Biochemist: The target is FabZ, the 3-hydroxyacyl-[acyl-carrier-protein] dehydratase of Shewanella denitrificans: MSNQLNTMDIKEILKYLPHRYPFLLIDRVLDFTRGESLHAIKNVTINEPFFQGHFPVQPVMPGVLILEAMAQATGLLAFKTMSEEPSPNVLYYFAGIDKARFKRVVGPGDQIHFHVKMIKERRGIGVFIGEAYVDGELACSAEIMCARREISK

The starting nanobody, numbered sequentially, is: QVQLQESGGGLVQAGGSLRLSCAASGSSIVYYSFGWYRQAPGKQRELLASISPTGYTKYADSVKDRFTISRDNAKNTVYLQINSLKPEDTAVYYCNSGDEFDDDEDGTYWGQGTQVTVSS

This is the structural model for those sequences.
């Protein structure tokens, strides 16, 4: 009872993120703490649509898509931190990236573990540190800014 | 430039526990990773645990079930909880701030250490 994890399966994720195939890149949330951190995963398979073009001779997940998946994880943390319920009228836009580093190639068969932490929020802009691990090795790190935008309908 | 100060060591009976602290000054620790090391007399310094800026942790197999590293960015402090202590855990314990996510090799800083002595 005291060690309950805050998980989200794909059905729950779909309530918060507007992304759909082929842009939805988070499979599951394994745990989160409101206002603090979130741990999510993506399973990278040979069937990913981006391997058709990146690259025909060798499947390598584009680093910018690792960053996109990381940003989706920060969006989930932002939603869970700022709202008790999903809201179809709120989006978190990718507002900036800083300090991005790529330290390991990611490919088919890898499971990426995203660890994101909110470091500050003001005026609808959240600032996060994100890290992506594969097999316990850091593959990507970045500072990510997401901007909250309320939209009509 | 970060400066590190360890505390919380001391004399403890076997089976006991201590919480070591690594207080940082000069810079916020938000972007830094940290490691706890120990060195017994005549032995090489060994890495026990590390924690990344997001809280991702790793542990040496020898301490995995007994030691817990944590960080509190608001207090600018990193902790090592050391439980079920054995006489062989007797050593000077050091915290280190290194950032393997940064290309700058000058980001490595060490504290002065705190002595842990475990009596049988």
């Amino acid at each position: 009872m005291s060690n309950q994890l805050n998980t989200m399966d794909i059905k729950e994720i779909l309530k918060y993120l507007p992304h759909r195939y082929p842009f939805l890149l988070i499979d599951r949330v394994l745990d989160f703490t409101r206002g603090e951190s979130l741990h999510a995963i993506k399973n990278v398979t040979i069937n990913e649509p981006f391997f058709q073009g990146h690259f025909p001779v060798q499947p390598v997940m584009p680093g910018v898509l690792i960053l996109e998946a990381m940003a989706q994880a920060t969006g989930l943390l932002a939603f869970k931190t700022m709202s008790e319920e999903p809201s179809p009228n709120v989006l978190y836009y990718f507002a900036g990236i800083d300090k991005a580093r790529f330290k390991r190639v990611v490919g088919p068969g890898d499971q990426i573990h995203f660890h994101v932490k909110m470091i500050k929020e003001r005026r609808g802009i959240g600032v996060f540190i994100g890290e992506a691990y594969v097999d316990g090795e850091l593959a990507c790190s970045a500072e990510i800014m997401c901007a909250r935008r309320e939209i009509s309908k | 430039q970060v400066q590190l100060q360890e505390s919380g060591g001391g004399l403890v009976q076997a089976g006991g526990s201590l919480r070591l602290s690594c207080a940082a000054s000069g810079s916020s620790i938000v972007y830094y990773s940290f490691g706890w090391y120990r060195q017994a007399p005549g032995k090489q310094r060994e890495l026990l645990a590390s924690i990344s800026p997001t809280g991702y942790t790793k542990y040496a197999d020898s301490v995995k079930d007994r030691f817990t590293i944590s960080r509190d960015n608001a207090k600018n402090t990193v902790y090592l909880q050391i439980n079920s202590l054995k006489p062989e855990d007797t050593a000077v314990y050091y915290c280190n701030s290194g950032d393997e996510f940064d290309d700058d090799e000058d980001g490595t800083y060490w504290g002065q250490g705190t002595q842990v002595t475990v009596s049988s």

Structural biologist: All structures and outcomes here come from computation, not from experiment.

Biochemist: What does S52T + Y56V do in CDR2?

Structural biologist: Predicted affinity falls. In the template, S52 hydrogen-bonds to target E131, and Y56 lies against target H115 and Y133. Valine may be too short to replace that ring, but the mutant has no reliable pose to examine.

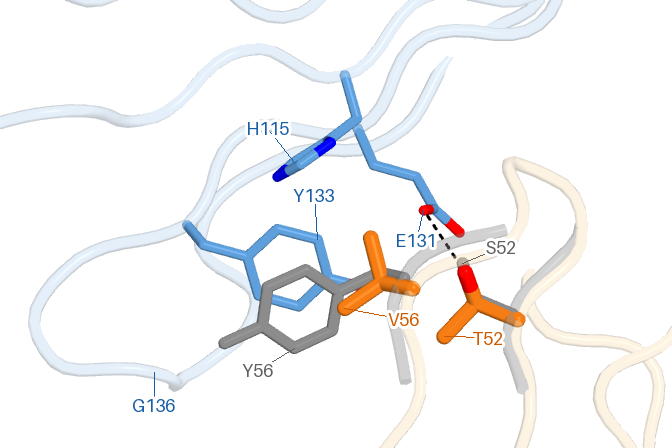
S52T + Y56V near target H115, E131 and Y133, with old side chains gray, new ones orange and target residues blue. Throughout, dashed lines are the polar contacts of just the one model drawn; the text follows the consensus of the predictions, so the two can differ.

Biochemist: And G55D + G98R, in CDR2 and CDR3?

Structural biologist: Predicted binding is much stronger, and this becomes the template. Neither glycine has a steady target contact, nor does R98, but D55 forms a salt bridge with target K117, a plausible source of the gain. The binder's E100 also pairs with target K103 and T54 adds a backbone hydrogen bond to target E131, while P53 leaves target I129.

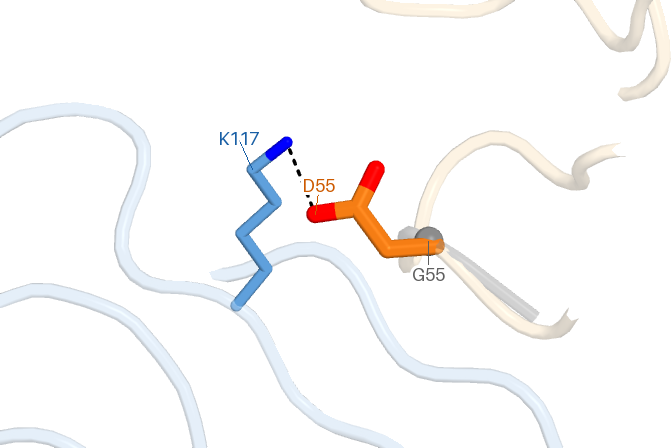
G55D beside target K117.

Biochemist: How does S33V + D102S fare, in CDR1 and CDR3?

Structural biologist: It is superior by the score, so both changes carry forward. Neither position steadily touches the target, before or after. Elsewhere, P53 regains target I129 and T54 reaches target K117, but T54's backbone bond and E100's salt bridge disappear, and E100 sits near the like-charged target E131. These mixed shifts don't readily explain the gain.

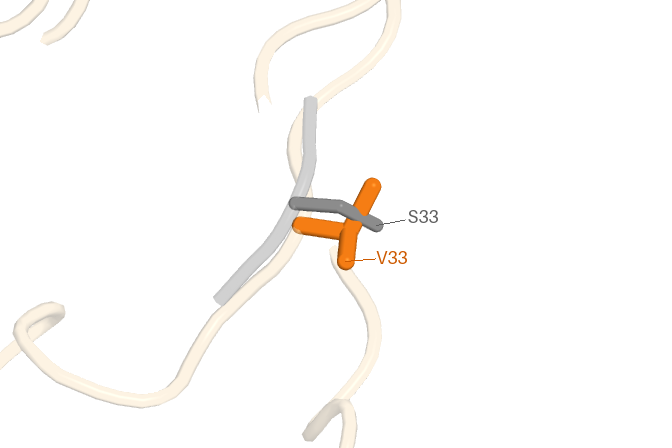
S33V, with no target residue close enough to draw.

Biochemist: What about Y56W + K58Y in CDR2?

Structural biologist: The pair is predicted to destabilize the complex. Tryptophan keeps the tyrosine's contacts with target H115 and Y133. However, Y58 loses the lysine's hydrogen bond to the backbone of target G136, and the binder's Y31 slips off target I119. Either loss could contribute.

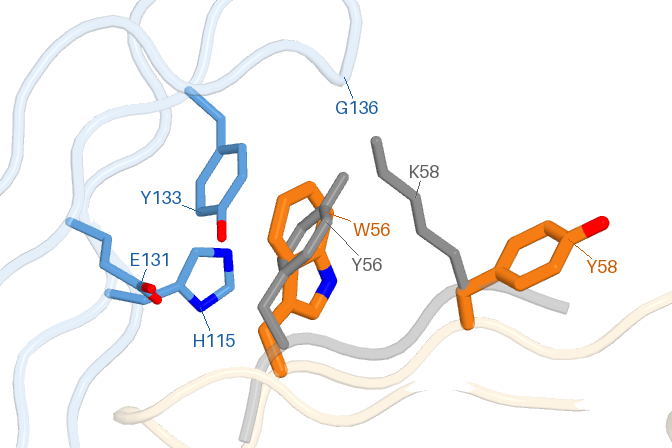
Y56W + K58Y near target H115, Y133 and G136.

Biochemist: Y56F + D103S, in CDR2 and CDR3?

Structural biologist: Predicted binding is weaker. F56 still rests on target H115 and Y133, and S103, like the template's aspartate, only grazes target R101. T54 loses target K117. The missing hydroxyl or negative charge might matter, but the contacts give no clear cause.

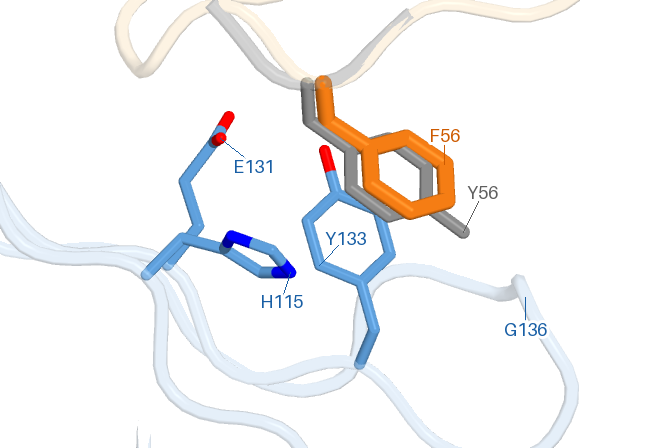
Y56F near target H115 and Y133.

Biochemist: And Y56F + F101R, in the same two loops?

Structural biologist: This mutant is inferior by the score. F56 keeps its partners and adds target G136. The binder's F101 packs against target K99, I129, S141 and A142, with a backbone hydrogen bond to target R101. Arginine retains only K99, perhaps because a positive, flexible chain suits this lysine-flanked patch poorly. The binder's Y31, T54 and E100 each lose a contact too.

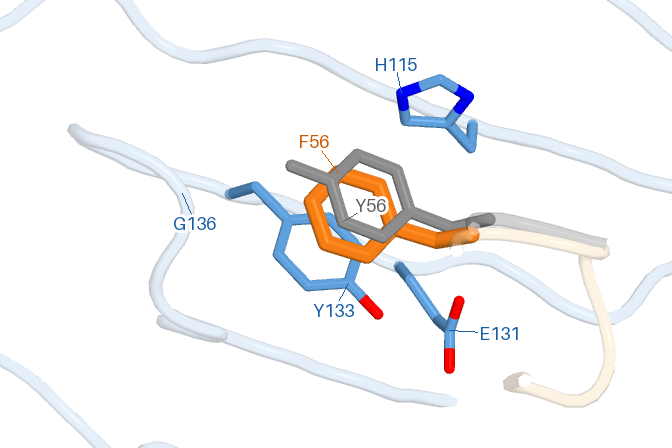
Y56F near target H115, Y133 and G136.

Biochemist: What happens with S52T + D55Y in CDR2?

Structural biologist: Predicted affinity falls sharply. No dependable pose emerges, but tyrosine lacks the charge for D55's salt bridge with target K117. Threonine's extra methyl might also disturb the hydrogen bond from position 52 to target E131.

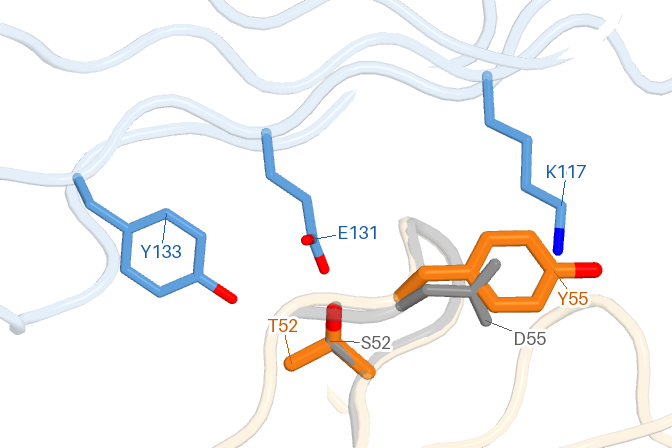
S52T + D55Y laid onto the template's pose, near target K117, E131 and Y133.

Biochemist: Y31N + E100T, in CDR1 and CDR3?

Structural biologist: Predicted binding is far weaker. Y31 spans target K99, I119, I129 and E143, hydrogen-bonding to the last, whereas the small asparagine just brushes K99 and I129. T100 removes a repulsion with target E131, but gives up the glutamate's packing on E131 and L138 for faint contact with E131 and S141. Lost packing probably outweighs that relief.

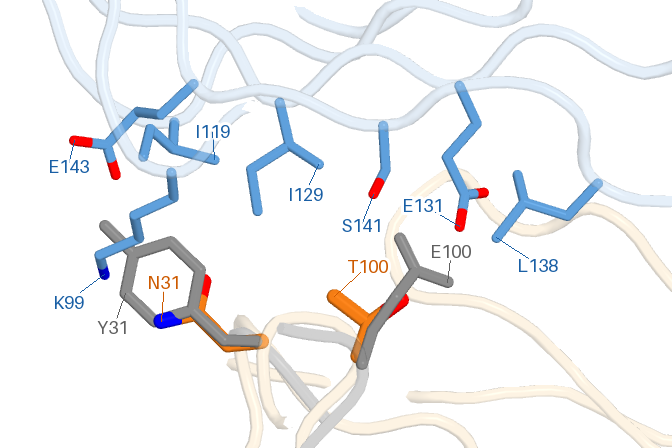
Y31N + E100T near target K99, I119, I129, E131 and E143.

Biochemist: Where does P53R + Y56W in CDR2 lead?

Structural biologist: It is predicted to destabilize the complex greatly. The template's compact proline sits on the hydrophobic target I129, where a long, charged arginine may not fit. The mutant's placement is uncertain, but W56 keeps a pose when paired with K58Y, which casts suspicion on P53R.

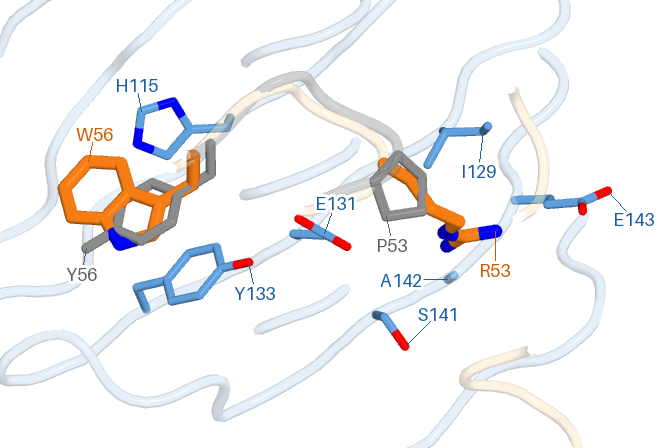
P53R + Y56W near target H115, I129 and Y133.

Biochemist: And Y56W + F101H?

Structural biologist: Predicted affinity drops steeply. W56 covers target H115 and Y133 and adds G136. The binder's H101 preserves most of the phenylalanine's contacts and gains a hydrogen bond to the backbone of target K99, but loses target I129. A polar ring may suit this patch less well, though the contacts hardly explain so large a fall.

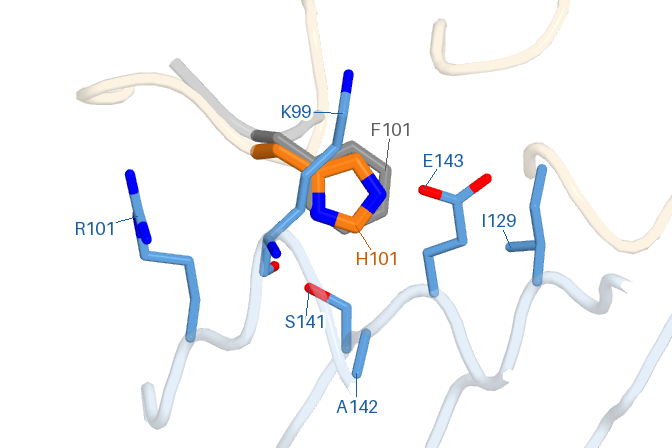
F101H near target K99, R101, I129, S141 and A142.

Biochemist: What comes of Y31N + F101I?

Structural biologist: It is far inferior by the score. N31 again barely reaches the target. The binder's I101 holds target K99 and I129, but loses S141, A142 and the backbone bond to target R101. Hydrophobicity alone seems not to replace a flat ring, although N31 could account for much of the drop.

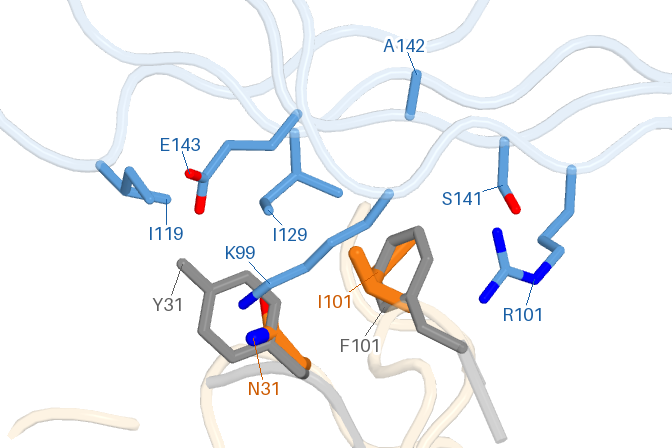
Y31N + F101I near target K99, I119, I129, S141 and A142.

Biochemist: How about E100L + D106N, both in CDR3?

Structural biologist: Predicted affinity rises, making this the template. Leucine packs against target E131 and S141, leaving L138, and T54 recovers its backbone hydrogen bond to E131. Position 106 has no steady contact either way. Removing the like charge while keeping enough bulk to pack, which threonine apparently lacks, may explain the gain, though D106N could contribute.

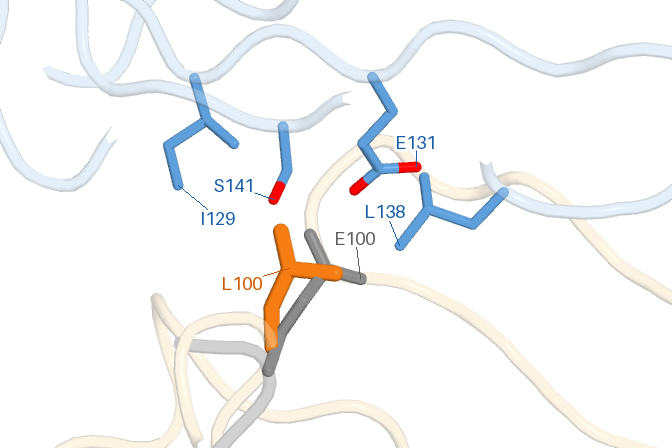
E100L near target E131, L138 and S141.

Biochemist: Y31W + Y56W, in CDR1 and CDR2?

Structural biologist: The modelled complex is greatly destabilized. W31 keeps target I129 and E143 but loses K99, I119 and the hydrogen bond to E143. W56 retains target H115 and Y133 and adds G136. Since asparagine also loses contacts at position 31, that site seems to need tyrosine's shape and hydroxyl.

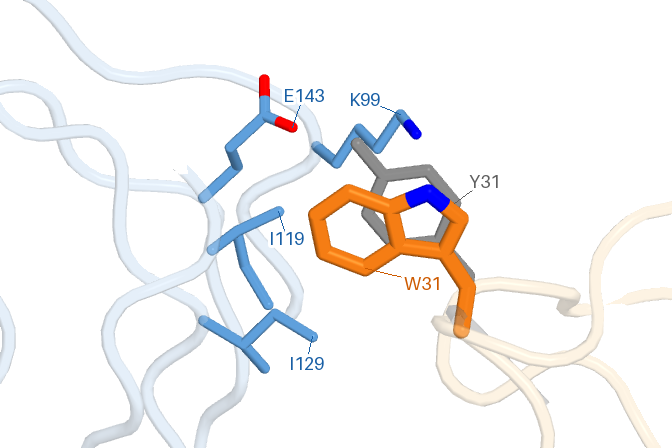
Y31W near target K99, I119, I129 and E143.

Biochemist: What does T54Y + L100S do, in CDR2 and CDR3?

Structural biologist: Predicted binding weakens drastically. T54 nestles among target H115, K117, I129 and E131, hydrogen-bonding to E131 through both side chain and backbone. Tyrosine probably overfills that space, while serine would give up leucine's packing. Without a trustworthy pose, both explanations are tentative.

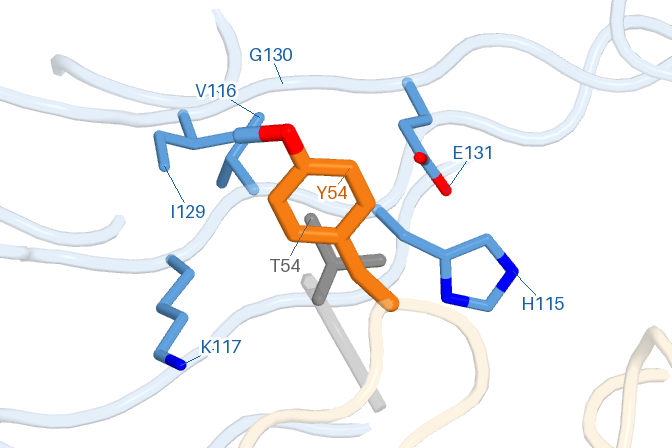
T54Y near target H115, K117, I129 and E131.

Biochemist: And P53W + F101L?

Structural biologist: By the score, it is far inferior. Tryptophan, like arginine, may be too large for proline's place on target I129, and leucine removes the ring that covers target K99, S141 and A142. No convincing pose is found to show which matters more.

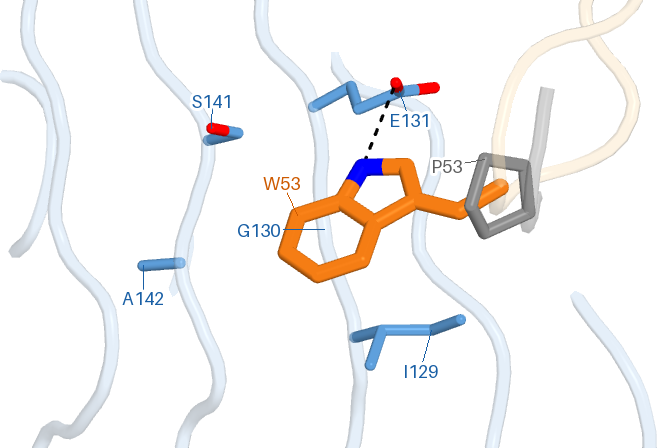
P53W near target I129, E131 and S141.

Biochemist: Y56T + F101V?

Structural biologist: Predicted affinity falls a long way. Two rings give way to short, branched side chains, which probably cannot cover target H115 and Y133 in CDR2's case, or K99, S141 and A142 in CDR3's. The mutant's position on the target is again unresolved.

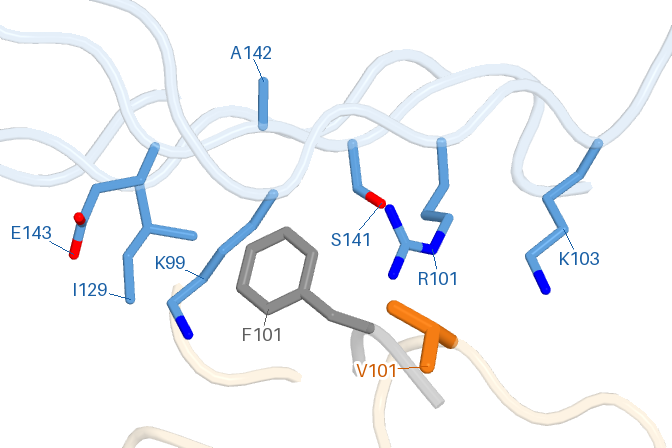
F101V laid onto the template's pose, near target K99, R101, S141 and A142.

Biochemist: Which design comes out best?

Structural biologist: The one carrying S33V + G55D + G98R + E100L + D102S + D106N, with a confidently modelled interface and much stronger predicted binding than the start: QVQLQESGGGLVQAGGSLRLSCAASGSSIVYYVFGWYRQAPGKQRELLASISPTDYTKYADSVKDRFTISRDNAKNTVYLQINSLKPEDTAVYYCNSRDLFSDDENGTYWGQGTQVTVSS

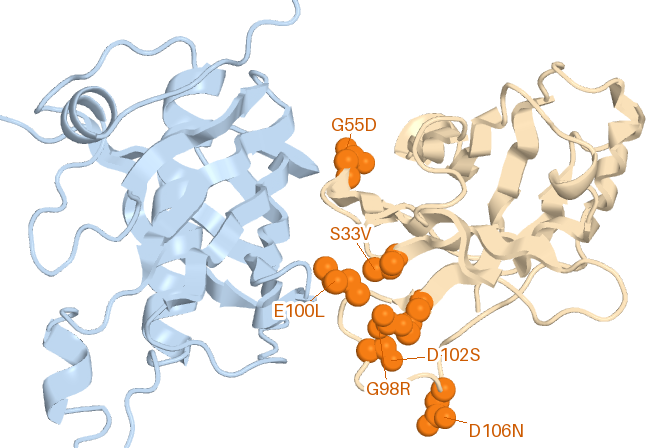
The final complex, with the target pale blue, the binder pale orange and changed side chains as orange spheres.

Biochemist: So what does this target want from a binder?

Structural biologist: Every mutant pairs two changes, so single-position preferences are inferences. The predictions favor aromatic rings on the target's exposed strands: Y31 across I119, I129 and E143, Y56 on H115 and Y133, and F101 over K99, S141 and A142. They favor compact residues in CDR2, with S52 and T54 hydrogen-bonding to target E131 and P53 resting on target I129.

They also favor matched charges, with the binder's D55 facing target K117 and D103 facing target R101, plus K58 reaching the backbone of target G136. Beside target E131, an uncharged leucine is preferred at position 100. Avoid an acid there, bulky side chains at 53 and 54, and replacing the three rings, even with other aromatics.